The target is the translationally-controlled tumor protein homolog from Aspergillus.

Target sequence: MYVYKDVLTGAKLFVDLSPITEVDGFVYEVECPKEVDILETFNLQPVEMDKDSYHNYTRKYLRHLSHHLLSKSDNREEVLAFGKSFDAYVKDKVLPHFDDFEPVWFKGESKMVLLIGKRDDGTLYLKYWKHGLEREEVEEENERDEWEFKYGKYGSHHEEEEDDDDDEN

Starting binder: SLEALAKLSVREYRRAWARENGGPPVSLYAQIQALGFKLWDLSKQMKAAKGDPKKLKALMKEYNAVKREFQRLVKKYKASQ

The two are predicted to dock like this:
Amino acid sequence: MYVYKDVLTGAKLFVDLSPITEVDGFVYEVECPKEVDILETFNLQPVEMDKDSYHNYTRKYLRHLSHHLLSKSDNREEVLAFGKSFDAYVKDKVLPHFDDFEPVWFKGESKMVLLIGKRDDGTLYLKYWKHGLEREEVEEENERDEWEFKYGKYGSHHEEEEDDDDDEN
Amino acid sequence: SLEALAKLSVREYRRAWARENGGPPVSLYAQIQALGFKLWDLSKQMKAAKGDPKKLKALMKEYNAVKREFQRLVKKYKASQ
């Protein structure tokens, strides 16, 4: 099981307990189970934002995301091409249908504006920007075992320098 | 009705759902997510506490307790699907 985090802030956004679908190479769609409140479950609040405000904010978000990607990539041209493709995707595939969605904020620290959509069967889902997410395992068995070995009943008894340094004259 | 709800905008549907279901206990889904976040947080805190054996032991005890509950709830959720 994975935790998905905002790459810009490190905020934990969701776990992959529900189905996640990659759409158009730019979006992860996360299904909301019908029995749960989508705002409560995903820690969201509604935002009053028209199409033009959403577009302007998304361009600002892209600048932040592009700066982050440039800091991690050896290929500047690929990041700039991504920026153009992202902008074109928003203009061509998202904005024409903006009124079909509800824009929402994550209540924690995140720079994404998310969109709630509805399937034909009434199932709600969230659109996250794929490139604004990173995932980590909730737990890694090897990492846990290493911690138990080093700092469990066998490890901690052999590291005494932390206890004996300051209290003696 | 389902047909009437399907004609609503996302905002209208979400608000209608909240009126009918507002105020229930925290869902099993939300509880599992919170425990998953907690396990991740505890794992990071244990790494940061590697120089403090007493703090690390306390964190490991909490981690194991949260992990047991997390695994229990995930099993319960999967059985209900």

All structures and effects below are computed rather than measured, and real binding may differ.

## Variant 1: Ala6Trp

Ala6, in the binder's first helix, only grazes target Lys118. Replacing it with tryptophan is predicted to be strongly deleterious. Trp6 finds no lasting partner, the binder shifts, and its Leu8 loses a backbone hydrogen bond to Lys118 while its Val10 leaves target Glu102 and Ile116. The large ring probably cannot fit without displacing this end of the binder. The starting design remains the incumbent, the best so far.

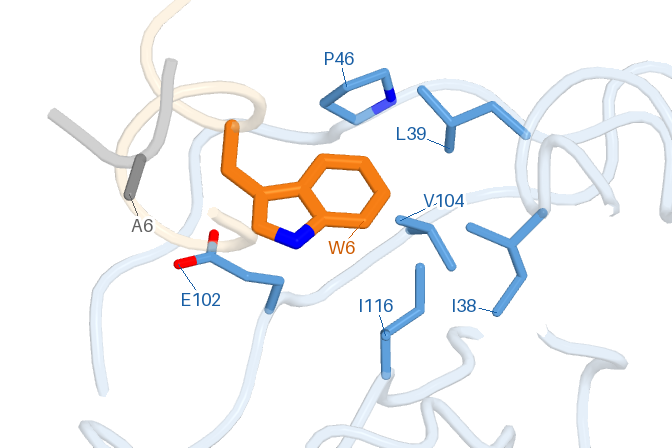
Ala6Trp near target Ile38, Leu39, Glu102 and Ile116, with the old binder overlaid on the new pose, the old side chain gray, the new one orange and target residues blue. In every panel, a dashed line is a polar contact in that particular model; the text counts only contacts that most of the models share.

## Variant 2: Ser43Glu

Binder Ser43, in helix 3, makes marginal contact with target Glu143. Glutamate here is computed to be favorable and is carried forward. The pose shifts, and Glu43 forms a salt bridge with target Lys12, while binder Phe37 trades target Val3 for Phe42. The longer, acidic side chain likely helps by pairing with the lysine, though the wider rearrangement may contribute.

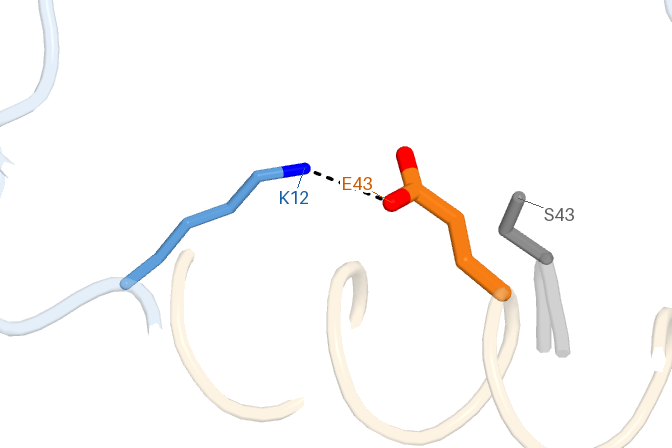
Ser43Glu beside target Lys12, with the old binder overlaid on the new pose.

## Variant 3: Arg14Ile

In binder helix 2, Arg14 lies against target Ile38 and Leu39 and forms a salt bridge with Glu102. The mutation to isoleucine is predicted to be neutral and is not kept. Ile14 retains the nonpolar contacts and adds target Ile116, which may offset the lost charge pair.

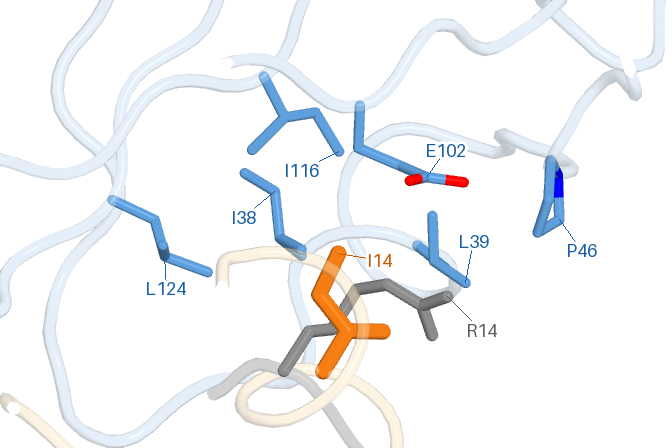
Arg14Ile among target Ile38, Leu39, Glu102 and Ile116.

## Variant 4: Met46Ala

Binder Met46, in helix 3, rests against target Lys150. Trimming it to alanine leaves predicted binding about the same, so the incumbent stands. Ala46 contacts target Trp147 and Tyr151 instead, suggesting that this part of the target has no particular need for the long side chain.

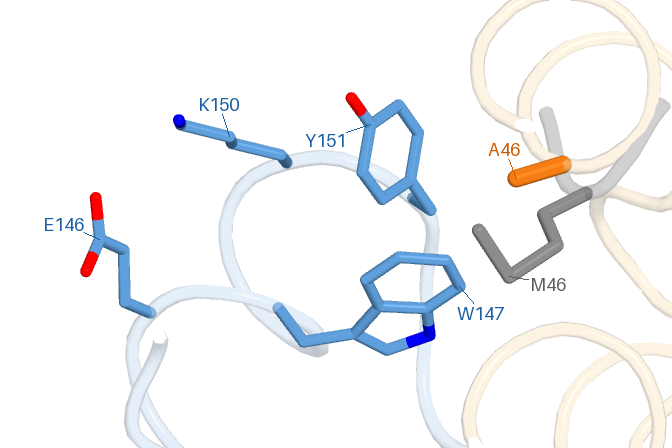
Met46Ala with target Trp147, Lys150 and Tyr151.

## Variant 5: Ser27Ile

Ser27, in the binder loop before helix 3, brushes target Glu35 and Val36. The isoleucine variant is predicted to bind far more weakly and is discarded. Ile27 actually makes fuller contact with the same residues, so the local contacts do not explain the result. One possibility is that a branched side chain strains the loop.

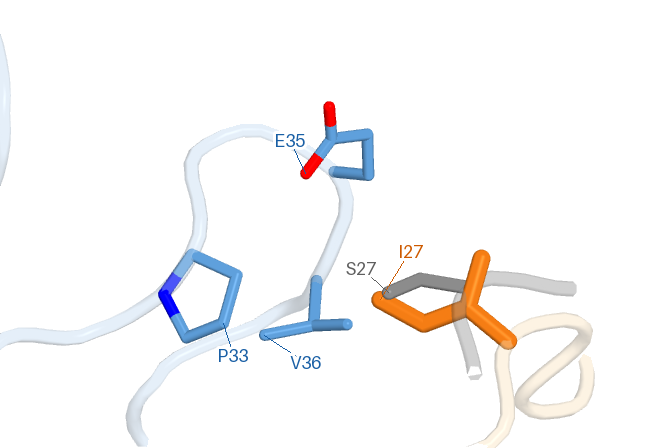
Ser27Ile beside target Pro33, Glu35 and Val36.

## Variant 6: Met60Ser

Met60, in binder helix 4, leans on target Trp147. Serine is predicted to be neutral, and the incumbent keeps methionine. Ser60 has no persistent target contact, and binder Leu56 parts from target Tyr151. These contacts with the target's C-terminal region appear to contribute little.

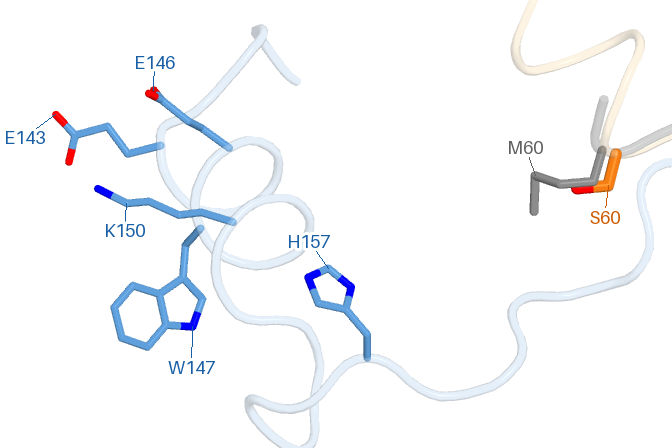
Met60Ser with target Glu143, Trp147 and Lys150.

## Variant 7: Gln71Tyr

Binder Gln71, in helix 4, hydrogen-bonds to the backbone of target Glu140. Computed binding is essentially unchanged with tyrosine, which is not adopted. Tyr71 lies against target Val138 and Glu141 and bonds to the backbone of Glu139, apparently an even exchange along the same stretch of chain.

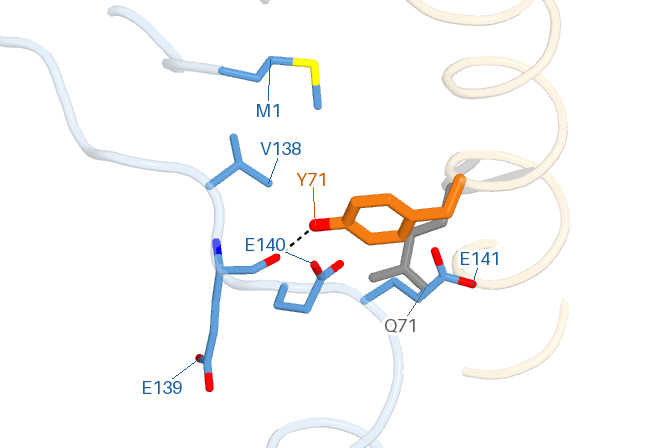
Gln71Tyr alongside target Val138, Glu139, Glu140 and Glu141.

## Variant 8: Tyr29Phe and Gly36Leu

Both mutations fall in binder helix 3. Tyr29 sits among target Leu17, Pro33, Thr41 and Phe42, while Gly36 scarcely reaches target Val15. The pair is predicted to be beneficial and joins Ser43Glu in the incumbent.

Phe29 keeps the tyrosine's neighbors and adds target Ser18. Leu36 reaches target Val3, Lys12, Phe14 and Val15, and binder Gln33 gains a hydrogen bond to the backbone of target Thr41. Leucine plausibly fills a largely nonpolar gap and steadies the helix better than glycine, but the mutations arrive together and neither can be credited alone.

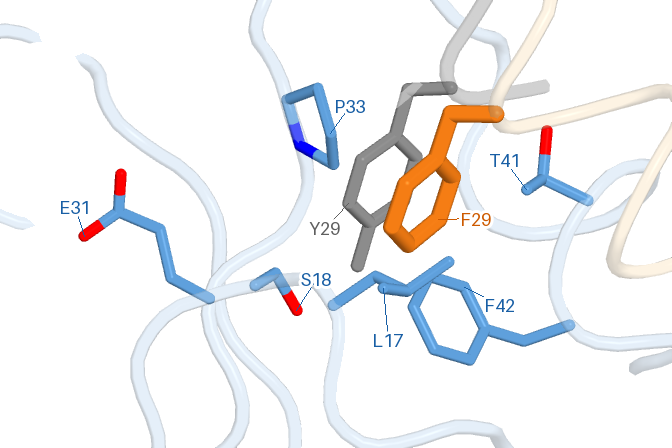
Tyr29Phe among target Leu17, Ser18, Pro33, Thr41 and Phe42.

## Variant 9: Arg11Gln and Leu36Gly

Binder Arg11, in helix 2, forms a salt bridge with target Glu102, and binder Leu36 covers target Val3, Lys12, Phe14 and Val15. Changing them to glutamine and glycine is computed to be highly unfavorable, so the incumbent stays. Gln11 still touches Glu102 but cannot pair with its charge, and Gly36 only skims Lys12. The missing salt bridge, the uncovered patch or both could be responsible.

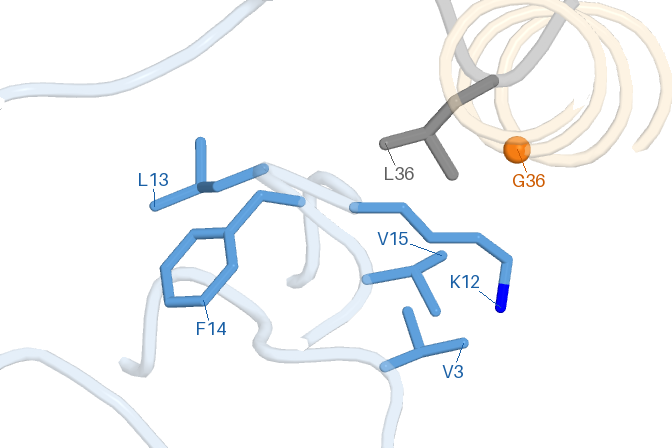
Leu36Gly facing target Val3, Lys12, Phe14 and Val15.

## Variant 10: Ala18Val and Trp40Gln

Ala18, in binder helix 2, grazes target Asp37. Trp40, in helix 3, lies over target Gly10, Ala11 and Lys12 and hydrogen-bonds to Glu109. Together the mutations are predicted to be neutral, and neither is retained. Val18 remains peripheral, while Gln40 stays against Ala11 and Lys12 and bonds to the Lys12 backbone. That bond may help compensate for losing the ring and the salt bridge from binder Lys44 to target Glu109.

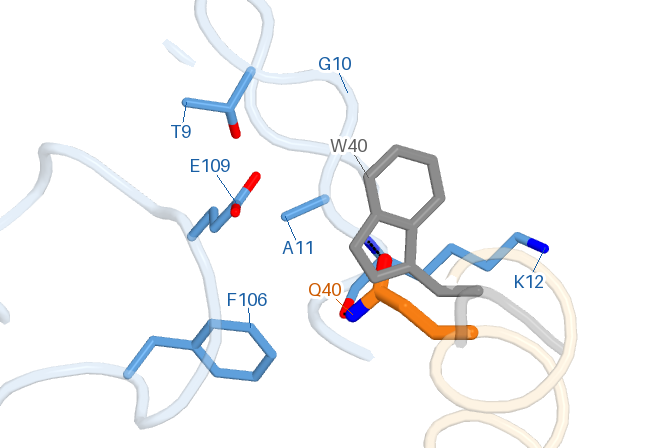
Trp40Gln with target Gly10, Ala11, Lys12 and Glu109.

## Variant 11: Ala18Val and Gln71Met

Ala18Val, near target Asp37, now accompanies a mutation of binder Gln71, which in this incumbent touches target Glu140 and bonds to the backbone of Glu139. Predicted binding hardly moves, and the incumbent is unchanged. Val18 again only brushes Asp37. Met71 keeps the Glu140 contact without the hydrogen bond, suggesting that the bond is dispensable.

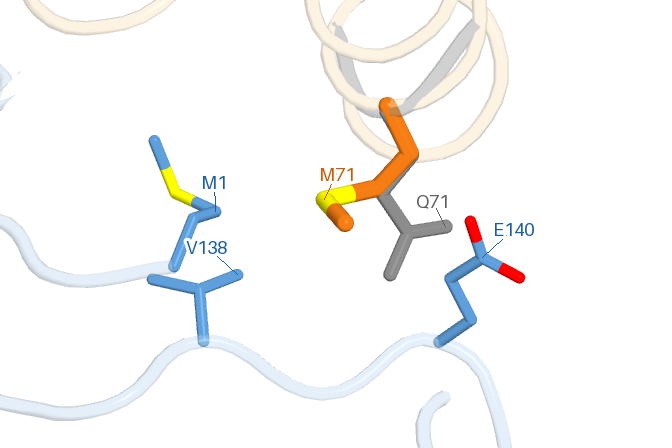
Gln71Met near target Met1, Val138 and Glu140, with the old binder overlaid on the new pose.

## Variant 12: Met60Lys and Lys67Phe

Neither Met60 nor Lys67, both in binder helix 4, has a stable target contact in the incumbent. The double mutation is computed to be neutral and is set aside. Lys60 remains unengaged, while Phe67 reaches target Val138. Extra nonpolar contact at this edge seems to offer little, or is offset by losses such as binder Ile32 leaving target Val15.

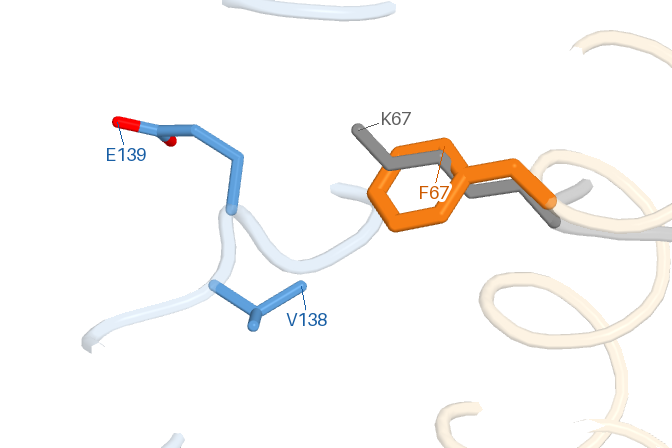
Lys67Phe beside target Val138 and Glu139.

## Variant 13: Arg11Glu and Phe70Tyr

Binder Arg11 pairs with target Glu102, and Phe70, in binder helix 4, rests on target Met1 and Val15. With glutamate and tyrosine in their places, the binder is predicted to bind much more weakly, and neither mutation is kept.

Glu11 disengages, Tyr70 only just reaches Met1, and in the shifted pose binder Gln33 loses its hydrogen bond to the Val15 backbone. Repulsion between Glu11 and Glu102 is a plausible cause, as is a hydroxyl entering a nonpolar site. This variant cannot separate them.

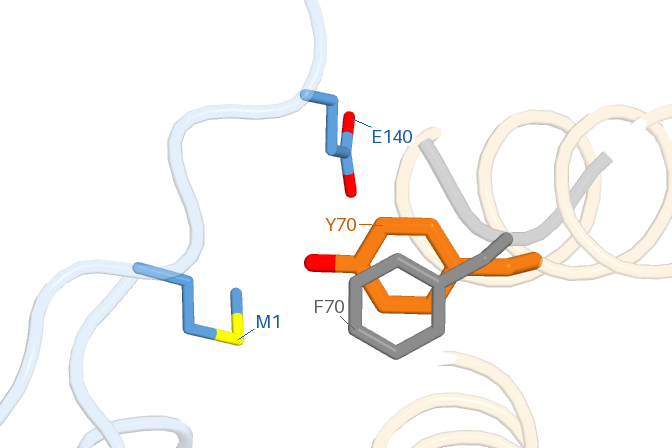
Phe70Tyr near target Met1 and Glu140, with the old binder overlaid on the new pose.

## Variant 14: Phe29Val and Ala30Gln

In binder helix 3, Phe29 nestles among target Leu17, Ser18, Pro33, Thr41 and Phe42, while Ala30 lightly touches target Val36 and Thr41. These mutations are predicted to be strongly deleterious and are dropped. Gln30 lies more fully against Val36 and Thr41, but Val29 reaches only Thr41, and binder Gln33 loses its bonds to the backbone of target Val15 and Thr41. Valine is probably too small for the pocket, although Gln30 may share responsibility.

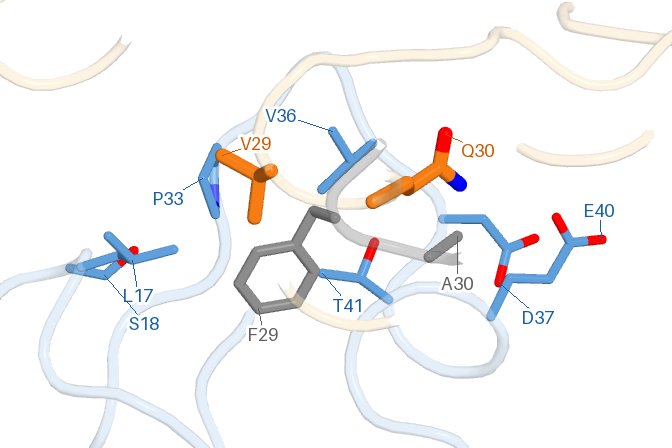
Phe29Val and Ala30Gln with target Leu17, Ser18, Pro33, Val36 and Thr41.

## Variant 15: Pro53Lys

Pro53, in binder helix 4, makes no sustained contact with the target. Lysine is predicted to be neutral here and is not carried forward. Lys53 finds no partner either, as expected for a position outside the interface.

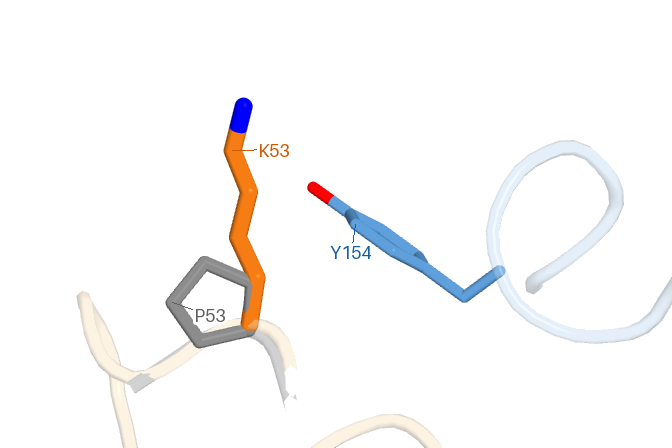
Pro53Lys and target Tyr154, with the old binder overlaid on the new pose.

## Variant 16: Ala18Val

Binder Ala18, at the fringe of target Asp37, now changes to valine alone. The computed effect is neutral, leaving the incumbent in place. Val18 makes the same glancing contact, which suggests that it also matters little in variants 10 and 11.

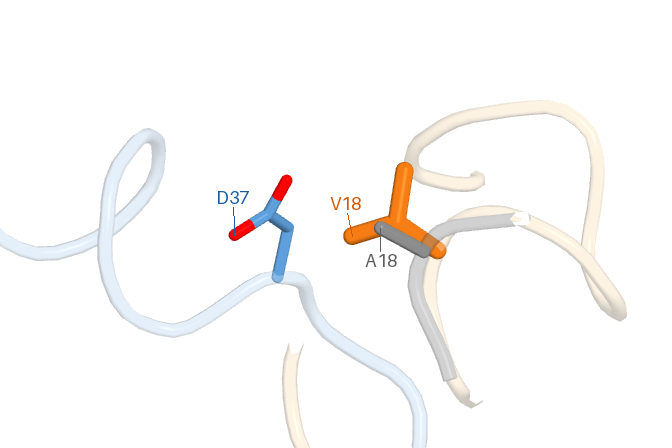
Ala18Val next to target Asp37.

## Variant 17: Phe29Gln

Glutamine replaces binder Phe29 in the pocket formed by target Leu17, Ser18, Pro33, Thr41 and Phe42. This is computed to be highly unfavorable, and phenylalanine stays. Gln29 hydrogen-bonds to Ser18 and still touches Leu17 and Thr41, but loses Pro33 and Phe42 as the pose shifts. With no accompanying mutation, the result points to position 29 itself, where a hydrogen bond seems a poor substitute for an aromatic ring.

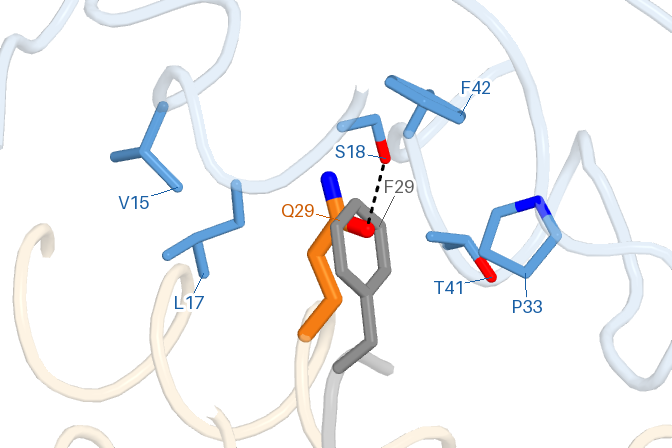
Phe29Gln among target Leu17, Ser18, Pro33, Thr41 and Phe42.

## Variant 18: Pro25His

Pro25, in the loop between binder helices 2 and 3, has no regular target partner. The histidine variant is predicted to bind about as tightly as the incumbent and does not replace it. His25 touches and hydrogen-bonds to target Glu40, but such a bond may gain little where water can compete for it.

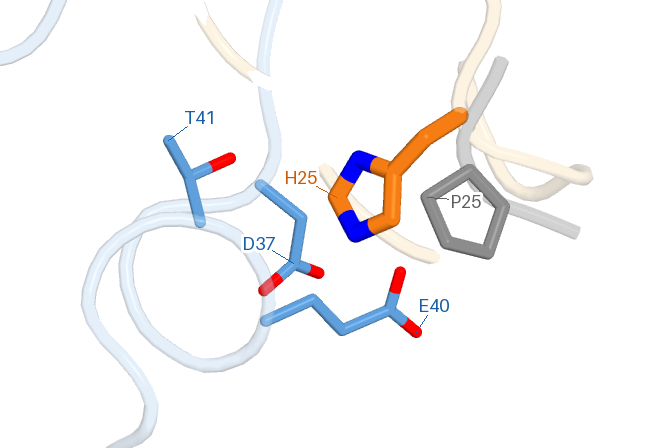
Pro25His near target Asp37, Glu40 and Thr41.

## The final design

The best design overall is variant 8, which carries Tyr29Phe, Gly36Leu and Ser43Glu. It is predicted to bind more tightly than the starting binder, and its interface is modelled with confidence.

Final binder: SLEALAKLSVREYRRAWARENGGPPVSLFAQIQALLFKLWDLEKQMKAAKGDPKKLKALMKEYNAVKREFQRLVKKYKASQ

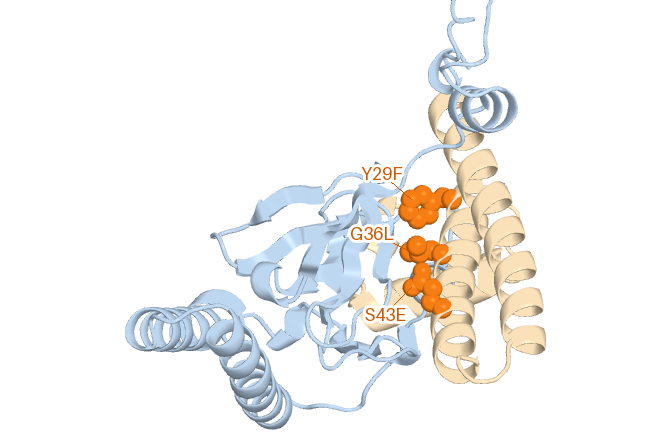
The final complex, with the target pale blue, the binder pale orange and the side chains of Tyr29Phe, Gly36Leu and Ser43Glu as orange spheres.

## What this target wants from a binder

The predictions favor an interface centered on binder helix 3. Position 29 suits an aromatic ring between target Leu17, Pro33 and Phe42. Leucine at 36 covers target Val3, Phe14 and Val15, although its contribution is never isolated. Binder Gln33 supplies hydrogen bonds to the target backbone, and glutamate at 43 pairs with target Lys12.

On the flanks, the predictions favor keeping binder Arg11 opposite target Glu102 and binder Phe70 against target Met1 and Val15, though both inferences rest on double mutations. Binder position 14 accepts arginine or isoleucine, and the mutations tried at 18, 25, 40, 46, 53, 60, 67 and 71 make little computed difference.

The predictions argue against tryptophan at binder position 6, isoleucine at 27, a small or polar nonaromatic side chain at 29 and, less certainly, removing or reversing the positive charge at 11.